The site on this DUF5615 domain-containing protein posed a mixed chemical problem: a nanobody had to cover nonpolar side chains on helices and strands while accommodating the aspartates and the arginine among them. All structures and binding effects here were computed rather than measured, and the predictions may be mistaken.

Target sequence: MKILLDQNISFRVVALLSGLYETIDHVKSLGLTDASDQTIWDYALVNSYTVITFDSDFIDLATLKGTPPKIIWLRFGNSSNLKIANKLLLNADLIRNFITNEDSGIGFLVID

Starting nanobody: QGQLVESGGGLVQPGGSLRLSCADAGSSSNVILAGWYRQAPGKERELVARIINGSNIKYADFVKGRFTISRDNAKSTLYLQMNSLKPEDTAMYYCAKLVWINEAEPTNYWGQGTRVTVSA

Modelled complex:
Amino acid sequence: MKILLDQNISFRVVALLSGLYETIDHVKSLGLTDASDQTIWDYALVNSYTVITFDSDFIDLATLKGTPPKIIWLRFGNSSNLKIANKLLLNADLIRNFITNEDSGIGFLVID
Amino acid sequence: QGQLVESGGGLVQPGGSLRLSCADAGSSSNVILAGWYRQAPGKERELVARIINGSNIKYADFVKGRFTISRDNAKSTLYLQMNSLKPEDTAMYYCAKLVWINEAEPTNYWGQGTRVTVSA
């Protein structure tokens, strides 16, 4: 399971999630910080990432283009790095089941 | 079927106005996205305008202030006010909603479409 954190999540969250997933990367570490949402979408598709983001523009892409890649949208708003990491840990089973489900509908999960 | 019903399309001259309506687009607190999309002949479907979480509005770049999306919560109806219409706005217009009921993945619903034709 490969996770890509979008630019609206601090790259420091990567360290807080250490050991939870096989791969956790941030757009900054991949040189994608200035990339368009479409470029990030395409990168995630080719490299089999699931994207975690606060950005509602990924909802627009999911609605029009479907899955893959899978998108996890964080709806709980502006948050500290620790709160973000804790939300992801509390939902770890839900996220794992979502990522591994081959019969996903639109490939889009909401975390409140 | 859970289909949305659009109305208000028609034939209009350049510079004219139309107001599209979509019944049931904003019917529950579980609606994440309600929006308008369009598809011209030979082209892919594209976003026109949408509302996320009842308040986060986005317009496509080609709208340029000519269209306004709105919602009447009492009537569970989504609207698109289209002003200063151009021939390139000619398309089938669809409403859509994205509904999240449980911890499961959201469900996407589309209407059948309403035709807008802008010509002299």

Numbering is sequential along each chain and follows no antibody scheme. Target residues are labelled as such, and all others belong to the binder.

## Mutant 1: A104Y

A104, in CDR3, had no steady target contact. Under A104Y, interaction with the target was predicted to be favoured, and the mutant became the running best.

Y104 lay against target L94 and L109, and its backbone hydrogen-bonded to that of target V110. The ring probably covered nonpolar surface beyond alanine's reach.

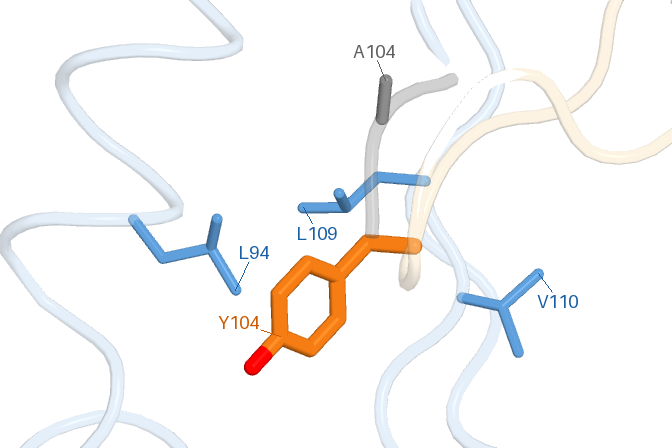
A104Y near target L94, L109 and V110, with the old binder laid onto the new pose, the old side chain gray, the new one orange and target residues blue. Here and below, any dashes link polar atoms that lie close in one sampled model; some don't hold up in repeat predictions, and the text doesn't count them.

## Mutant 2: Y104L/N108V

Y104 held the contacts just described, while N108, also in CDR3, touched target I106 and hydrogen-bonded to the backbone of target T63. The modelled pairing of Y104L/N108V with the target was highly unfavourable, and the swaps were dropped.

L104 only grazed target L109, and V108 met target T63 and I106 without the hydrogen bond. Losing the ring or either hydrogen bond could have contributed.

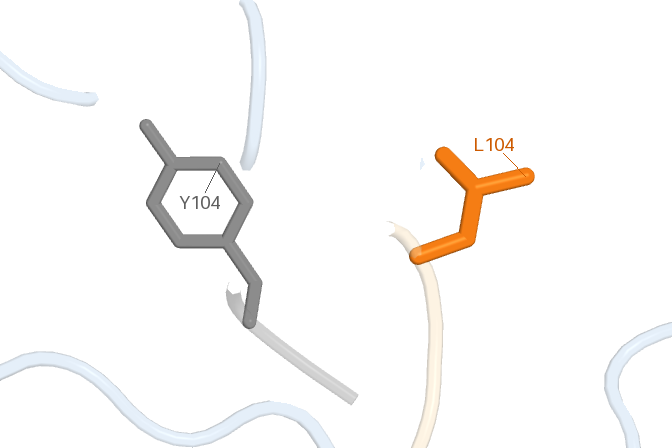
Y104L, with the old binder laid onto the new pose and no target residue close enough to draw.

## Mutant 3: L98I/E105A/T107P

In CDR3, L98 touched target I59, T63 and I106, E105 touched target F98 and L109, and T107 skimmed target G105. Against the running best, predicted binding was far weaker.

I98 and A105 both met target F108, A105 adding a backbone hydrogen bond, and P107 rested on target G105. However, Y104 lost target L94 and its backbone bond to target V110, suggesting a costly shift of the loop.

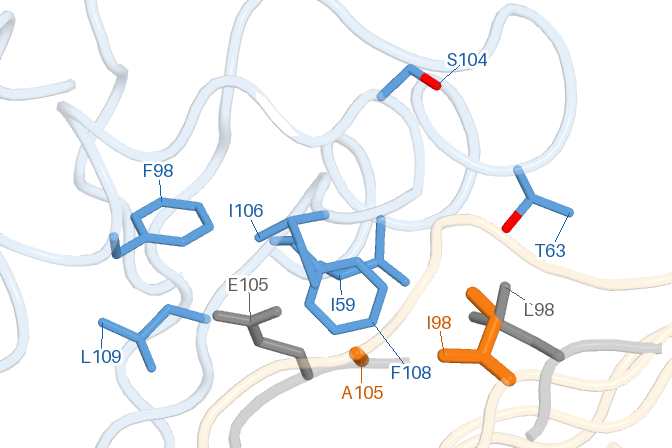
E105A and L98I among target I59, T63, F98, I106, F108 and L109.

## Mutant 4: W100Q/E103G/N108P

In CDR3, W100 leaned on target V110, E103 had no steady partner, and N108 still engaged target T63 and I106. With these swaps, the complex was expected to be more stable, and all three entered the running best.

Q100 hydrogen-bonded to target R75, P108 kept the contact with target I106, and G103 made no steady contact. An amide plausibly suited the arginine, while glycine and proline may have reshaped the loop, but no swap was isolated.

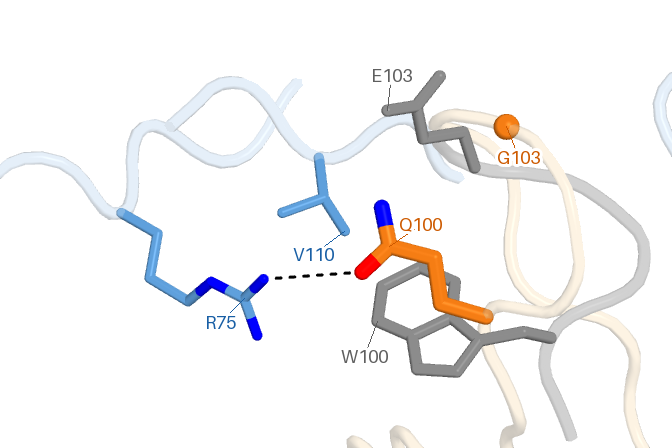
W100Q and E103G with target R75 and V110.

## Mutant 5: K58E/Y104R

K58, in CDR2, formed salt bridges with target D57 and D60, and Y104 covered target L94 and L109. The binder was altered by K58E/Y104R, and its predicted grip was greatly loosened.

No reliable pose emerged. Glutamate facing two aspartates and arginine on a nonpolar patch were both plausible liabilities.

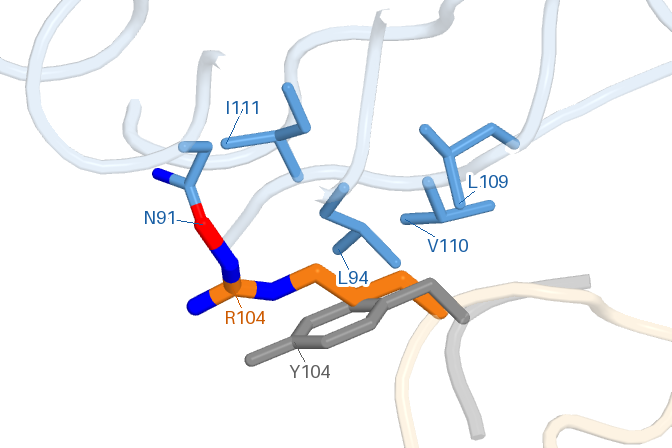
Y104R with target N91, L94, L109, V110 and I111.

## Mutant 6: Y104F

Y104 again started against target L94 and L109. Under Y104F, the computed interaction was essentially unaffected, so tyrosine stayed.

F104 kept both leucine contacts and the backbone bond, and also touched target V110. The hydroxyl appeared dispensable.

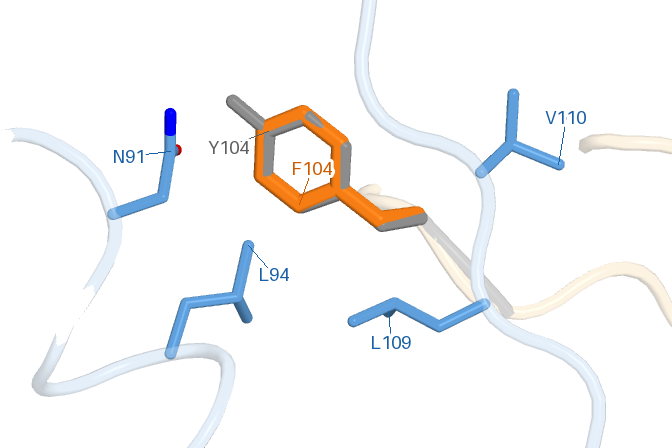
Y104F with target N91, L94, L109 and V110.

## Mutant 7: K58Q/Q100Y

K58 paired with target D57 and D60, and Q100 with target R75. For engaging the target, K58Q/Q100Y was predicted to be strongly unfavourable.

The pose was too uncertain to assign contacts. Both mutants lacking K58 had fared badly, hinting that its charge mattered, although each carried a second swap.

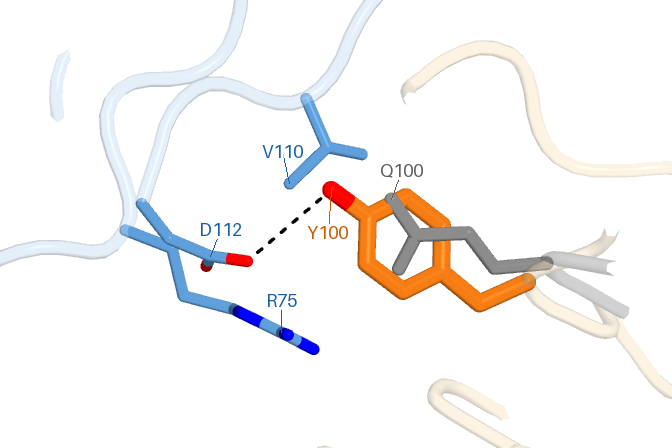
Q100Y with target R75, V110 and D112.

## Mutant 8: Y104W

Y104 sat on target L94 and L109, its backbone bonded to target V110. Y104W and the running best were roughly equivalent in predicted binding, and tyrosine was retained.

W104 made the same contacts. One aromatic ring was apparently enough for this patch.

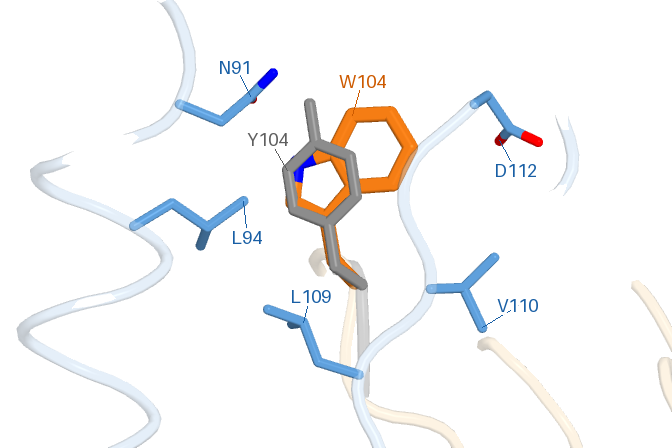
Y104W with target N91, L94, L109, V110 and D112.

## Mutant 9: L98I/I101V

L98 now touched only target I106, and I101, also in CDR3, had no lasting contact. Once the binder acquired L98I/I101V, the modelled complex was more stable, giving a new running best.

I98 reached target T63, I106 and F108, while V101 stayed unengaged. The branched isoleucine may have fitted this surface better, outweighing losses such as the R50 salt bridge to target D57. It was not tested alone, however, and had also been part of the unsuccessful mutant 3.

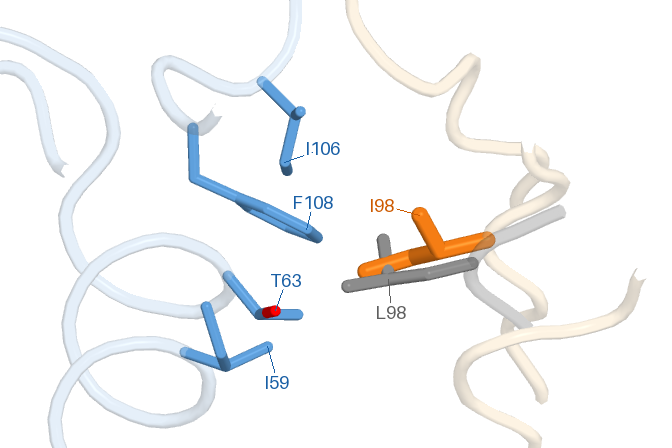
L98I with target I59, T63, I106 and F108.

## Mutant 10: P106S/T107P

P106, in CDR3, rested on target I106 and F108, whereas T107 had no steady contact. Altering the binder by P106S/T107P loosened its predicted grip, and the pair was set aside.

S106 merely brushed target G105, against which P107 settled. That contact probably did not repay the nonpolar packing lost with P106.

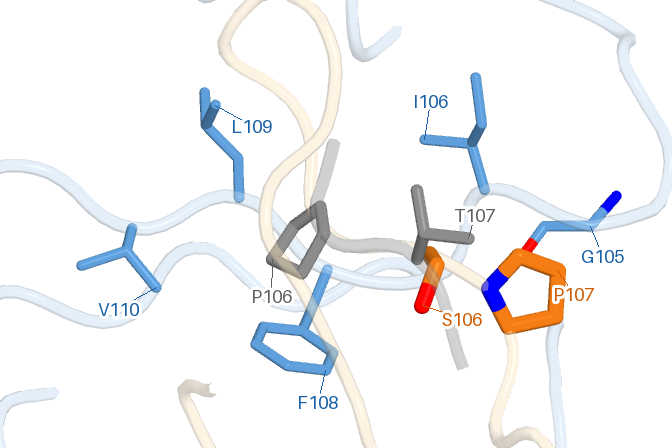
P106S and T107P with target G105, I106, F108, L109 and V110.

## Mutant 11: P106N

P106, on target I106 and F108, was now swapped alone. Under P106N, interaction with the target was predicted to be disfavoured.

N106 touched target F108 and gained a backbone bond to it, but neither it nor I98 retained target I106. The lost packing seemed to outweigh the added bond.

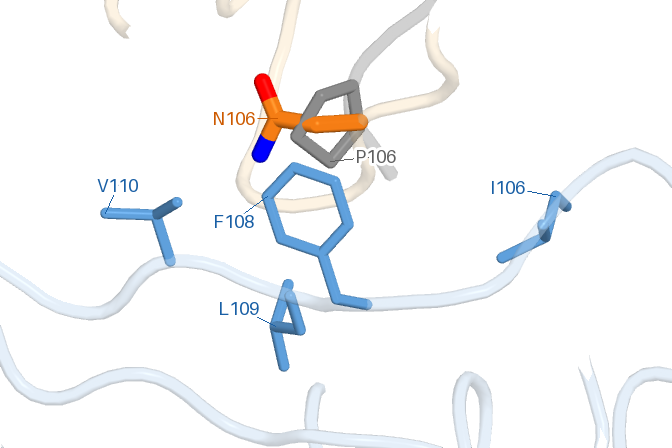
P106N with target I106, F108, L109 and V110.

## Mutant 12: V99I/E105A

V99, in CDR3, had no steady partner. E105 touched target F98 and hydrogen-bonded to target S104 and the backbone of target G105, I106 and G107. The computed effect of V99I/E105A on binding was unfavourable, and neither swap was kept.

Neither new residue held a target contact. Removing the glutamate's hydrogen bonds without replacement was the likely cost, though I99 could have contributed.

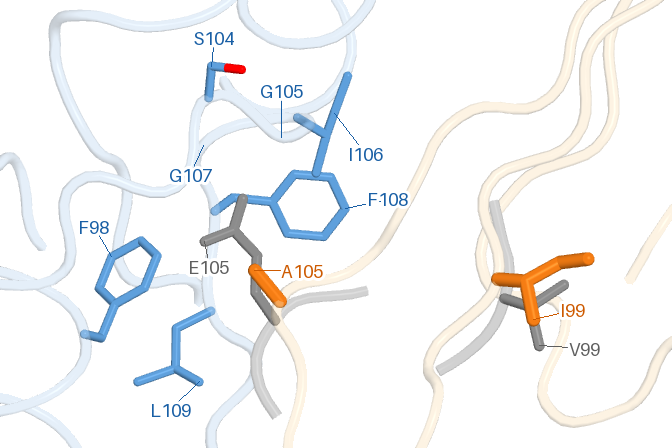
E105A and V99I with target F98 and the target stretch from S104 to L109.

## Mutant 13: R50N/P108D

R50, in CDR2, formed a salt bridge with target D60, and P108 touched target I106. Compared with the running best, R50N/P108D was predicted to bind far more weakly.

N50 hydrogen-bonded to target T63 and D108 stayed on target I106, but framework Y37 lost target T63 and L64, and K58 lost target D57. Removing a positive charge and adding a negative one probably unsettled the fit along this acidic helix.

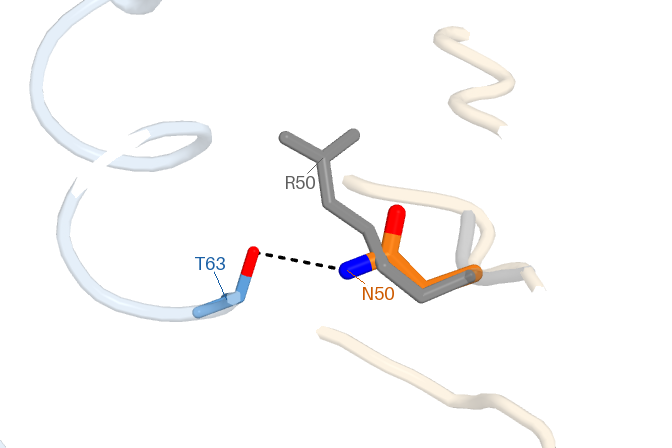
R50N with target T63, the old binder laid onto the new pose.

## Mutant 14: E105A/P106S/T107P

E105 held its hydrogen bonds along target S104 to G107, P106 covered target I106 and F108, and T107 was unengaged. With all three swaps, the complex was predicted to be more stable, and this became the running best.

A105 lay on target F108 and formed backbone bonds with target G107 and F108. S106 made only glancing contact, while P107 covered target G105 and I106. These swaps had lost when split between mutants 10 and 12. Together they apparently let the loop pair along the target strand, with A105 and P107 taking over the packing of P106.

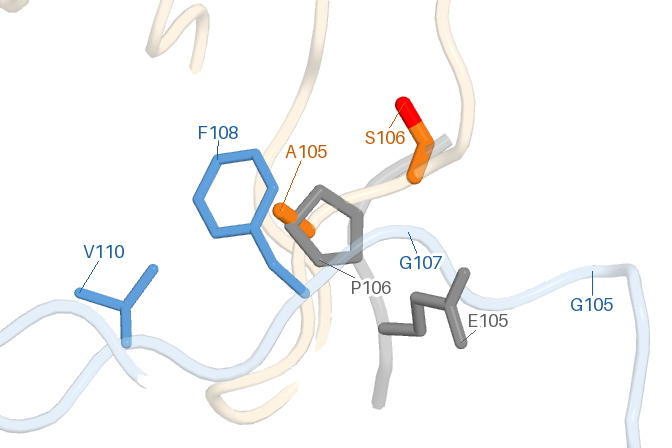
E105A and P106S with target G105, G107, F108 and V110, the old binder laid onto the new pose.

## Mutant 15: I52F/N56Q

In CDR2, I52 sat against target I59 and W73, and N56 grazed target S56. The change to I52F/N56Q sharply loosened the modelled grip.

F52 kept both partners and added target S56, while Q56 had no steady contact. The contacts did not explain so large a loss.

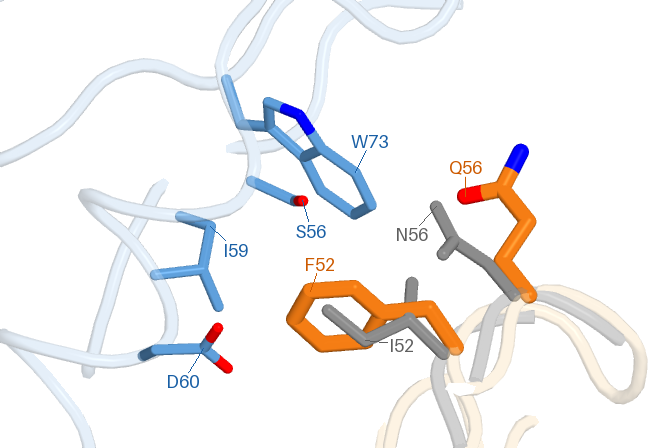
I52F and N56Q with target S56, I59, D60 and W73.

## Mutant 16: P108D

P108 now rested on target T63. Under P108D, the predicted interaction was strongly disfavoured, and proline stayed.

D108 scarcely reached target G105, and P107 lost target G105 and I106. Proline probably held this end of CDR3 in a shape that a flexible, charged residue could not maintain.

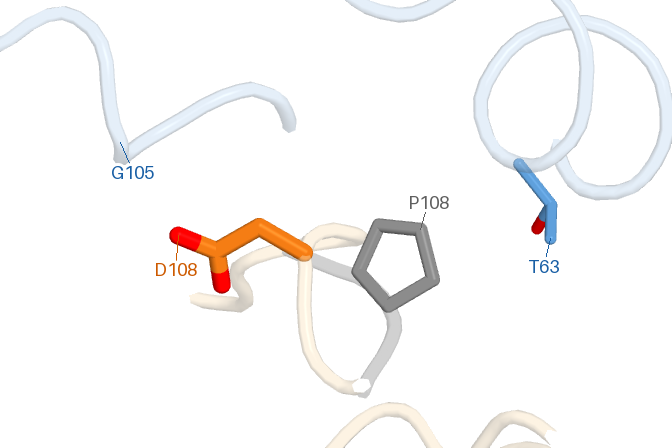
P108D with target T63 and G105.

## The resulting design

Mutant 14 was the overall best, with a confidently modelled interface and far better predicted binding than the start. It carried L98I/W100Q/I101V/E103G/A104Y/E105A/P106S/T107P/N108P, all in CDR3.

Final sequence: QGQLVESGGGLVQPGGSLRLSCADAGSSSNVILAGWYRQAPGKERELVARIINGSNIKYADFVKGRFTISRDNAKSTLYLQMNSLKPEDTAMYYCAKIVQVNGYASPPYWGQGTRVTVSA

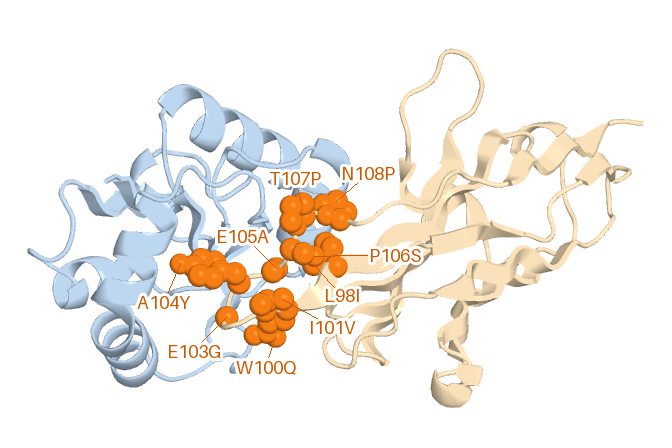
The whole final complex, with the target pale blue, the binder pale orange and side chains that differ from the start as orange spheres.

On the acidic helix, the predictions favoured keeping positive side chains at 50 and 58, facing target D57 and D60. Nearby, I52 covered target I59 and W73, while framework Y37, R45 and W110, never varied, lay over target T63 and L64.

In CDR3 they favoured an aromatic at 104 for target L94 and L109, with tyrosine, phenylalanine and tryptophan about equal. The preferred combinations placed isoleucine at 98 against target T63 and F108, and glutamine at 100 beside target R75. Small residues at 103 and 105 bonded backbone to backbone with the target strand, followed by prolines at 107 and 108.

The clearest thing to avoid was aspartate at 108. Mutants that removed either positive charge, lost the ring at 104 or enlarged 52 and 56 also fared badly, though always with two swaps at once. Positions 105 to 107 were best treated as a unit, since giving up E105 or P106 was favoured only when all three changed together.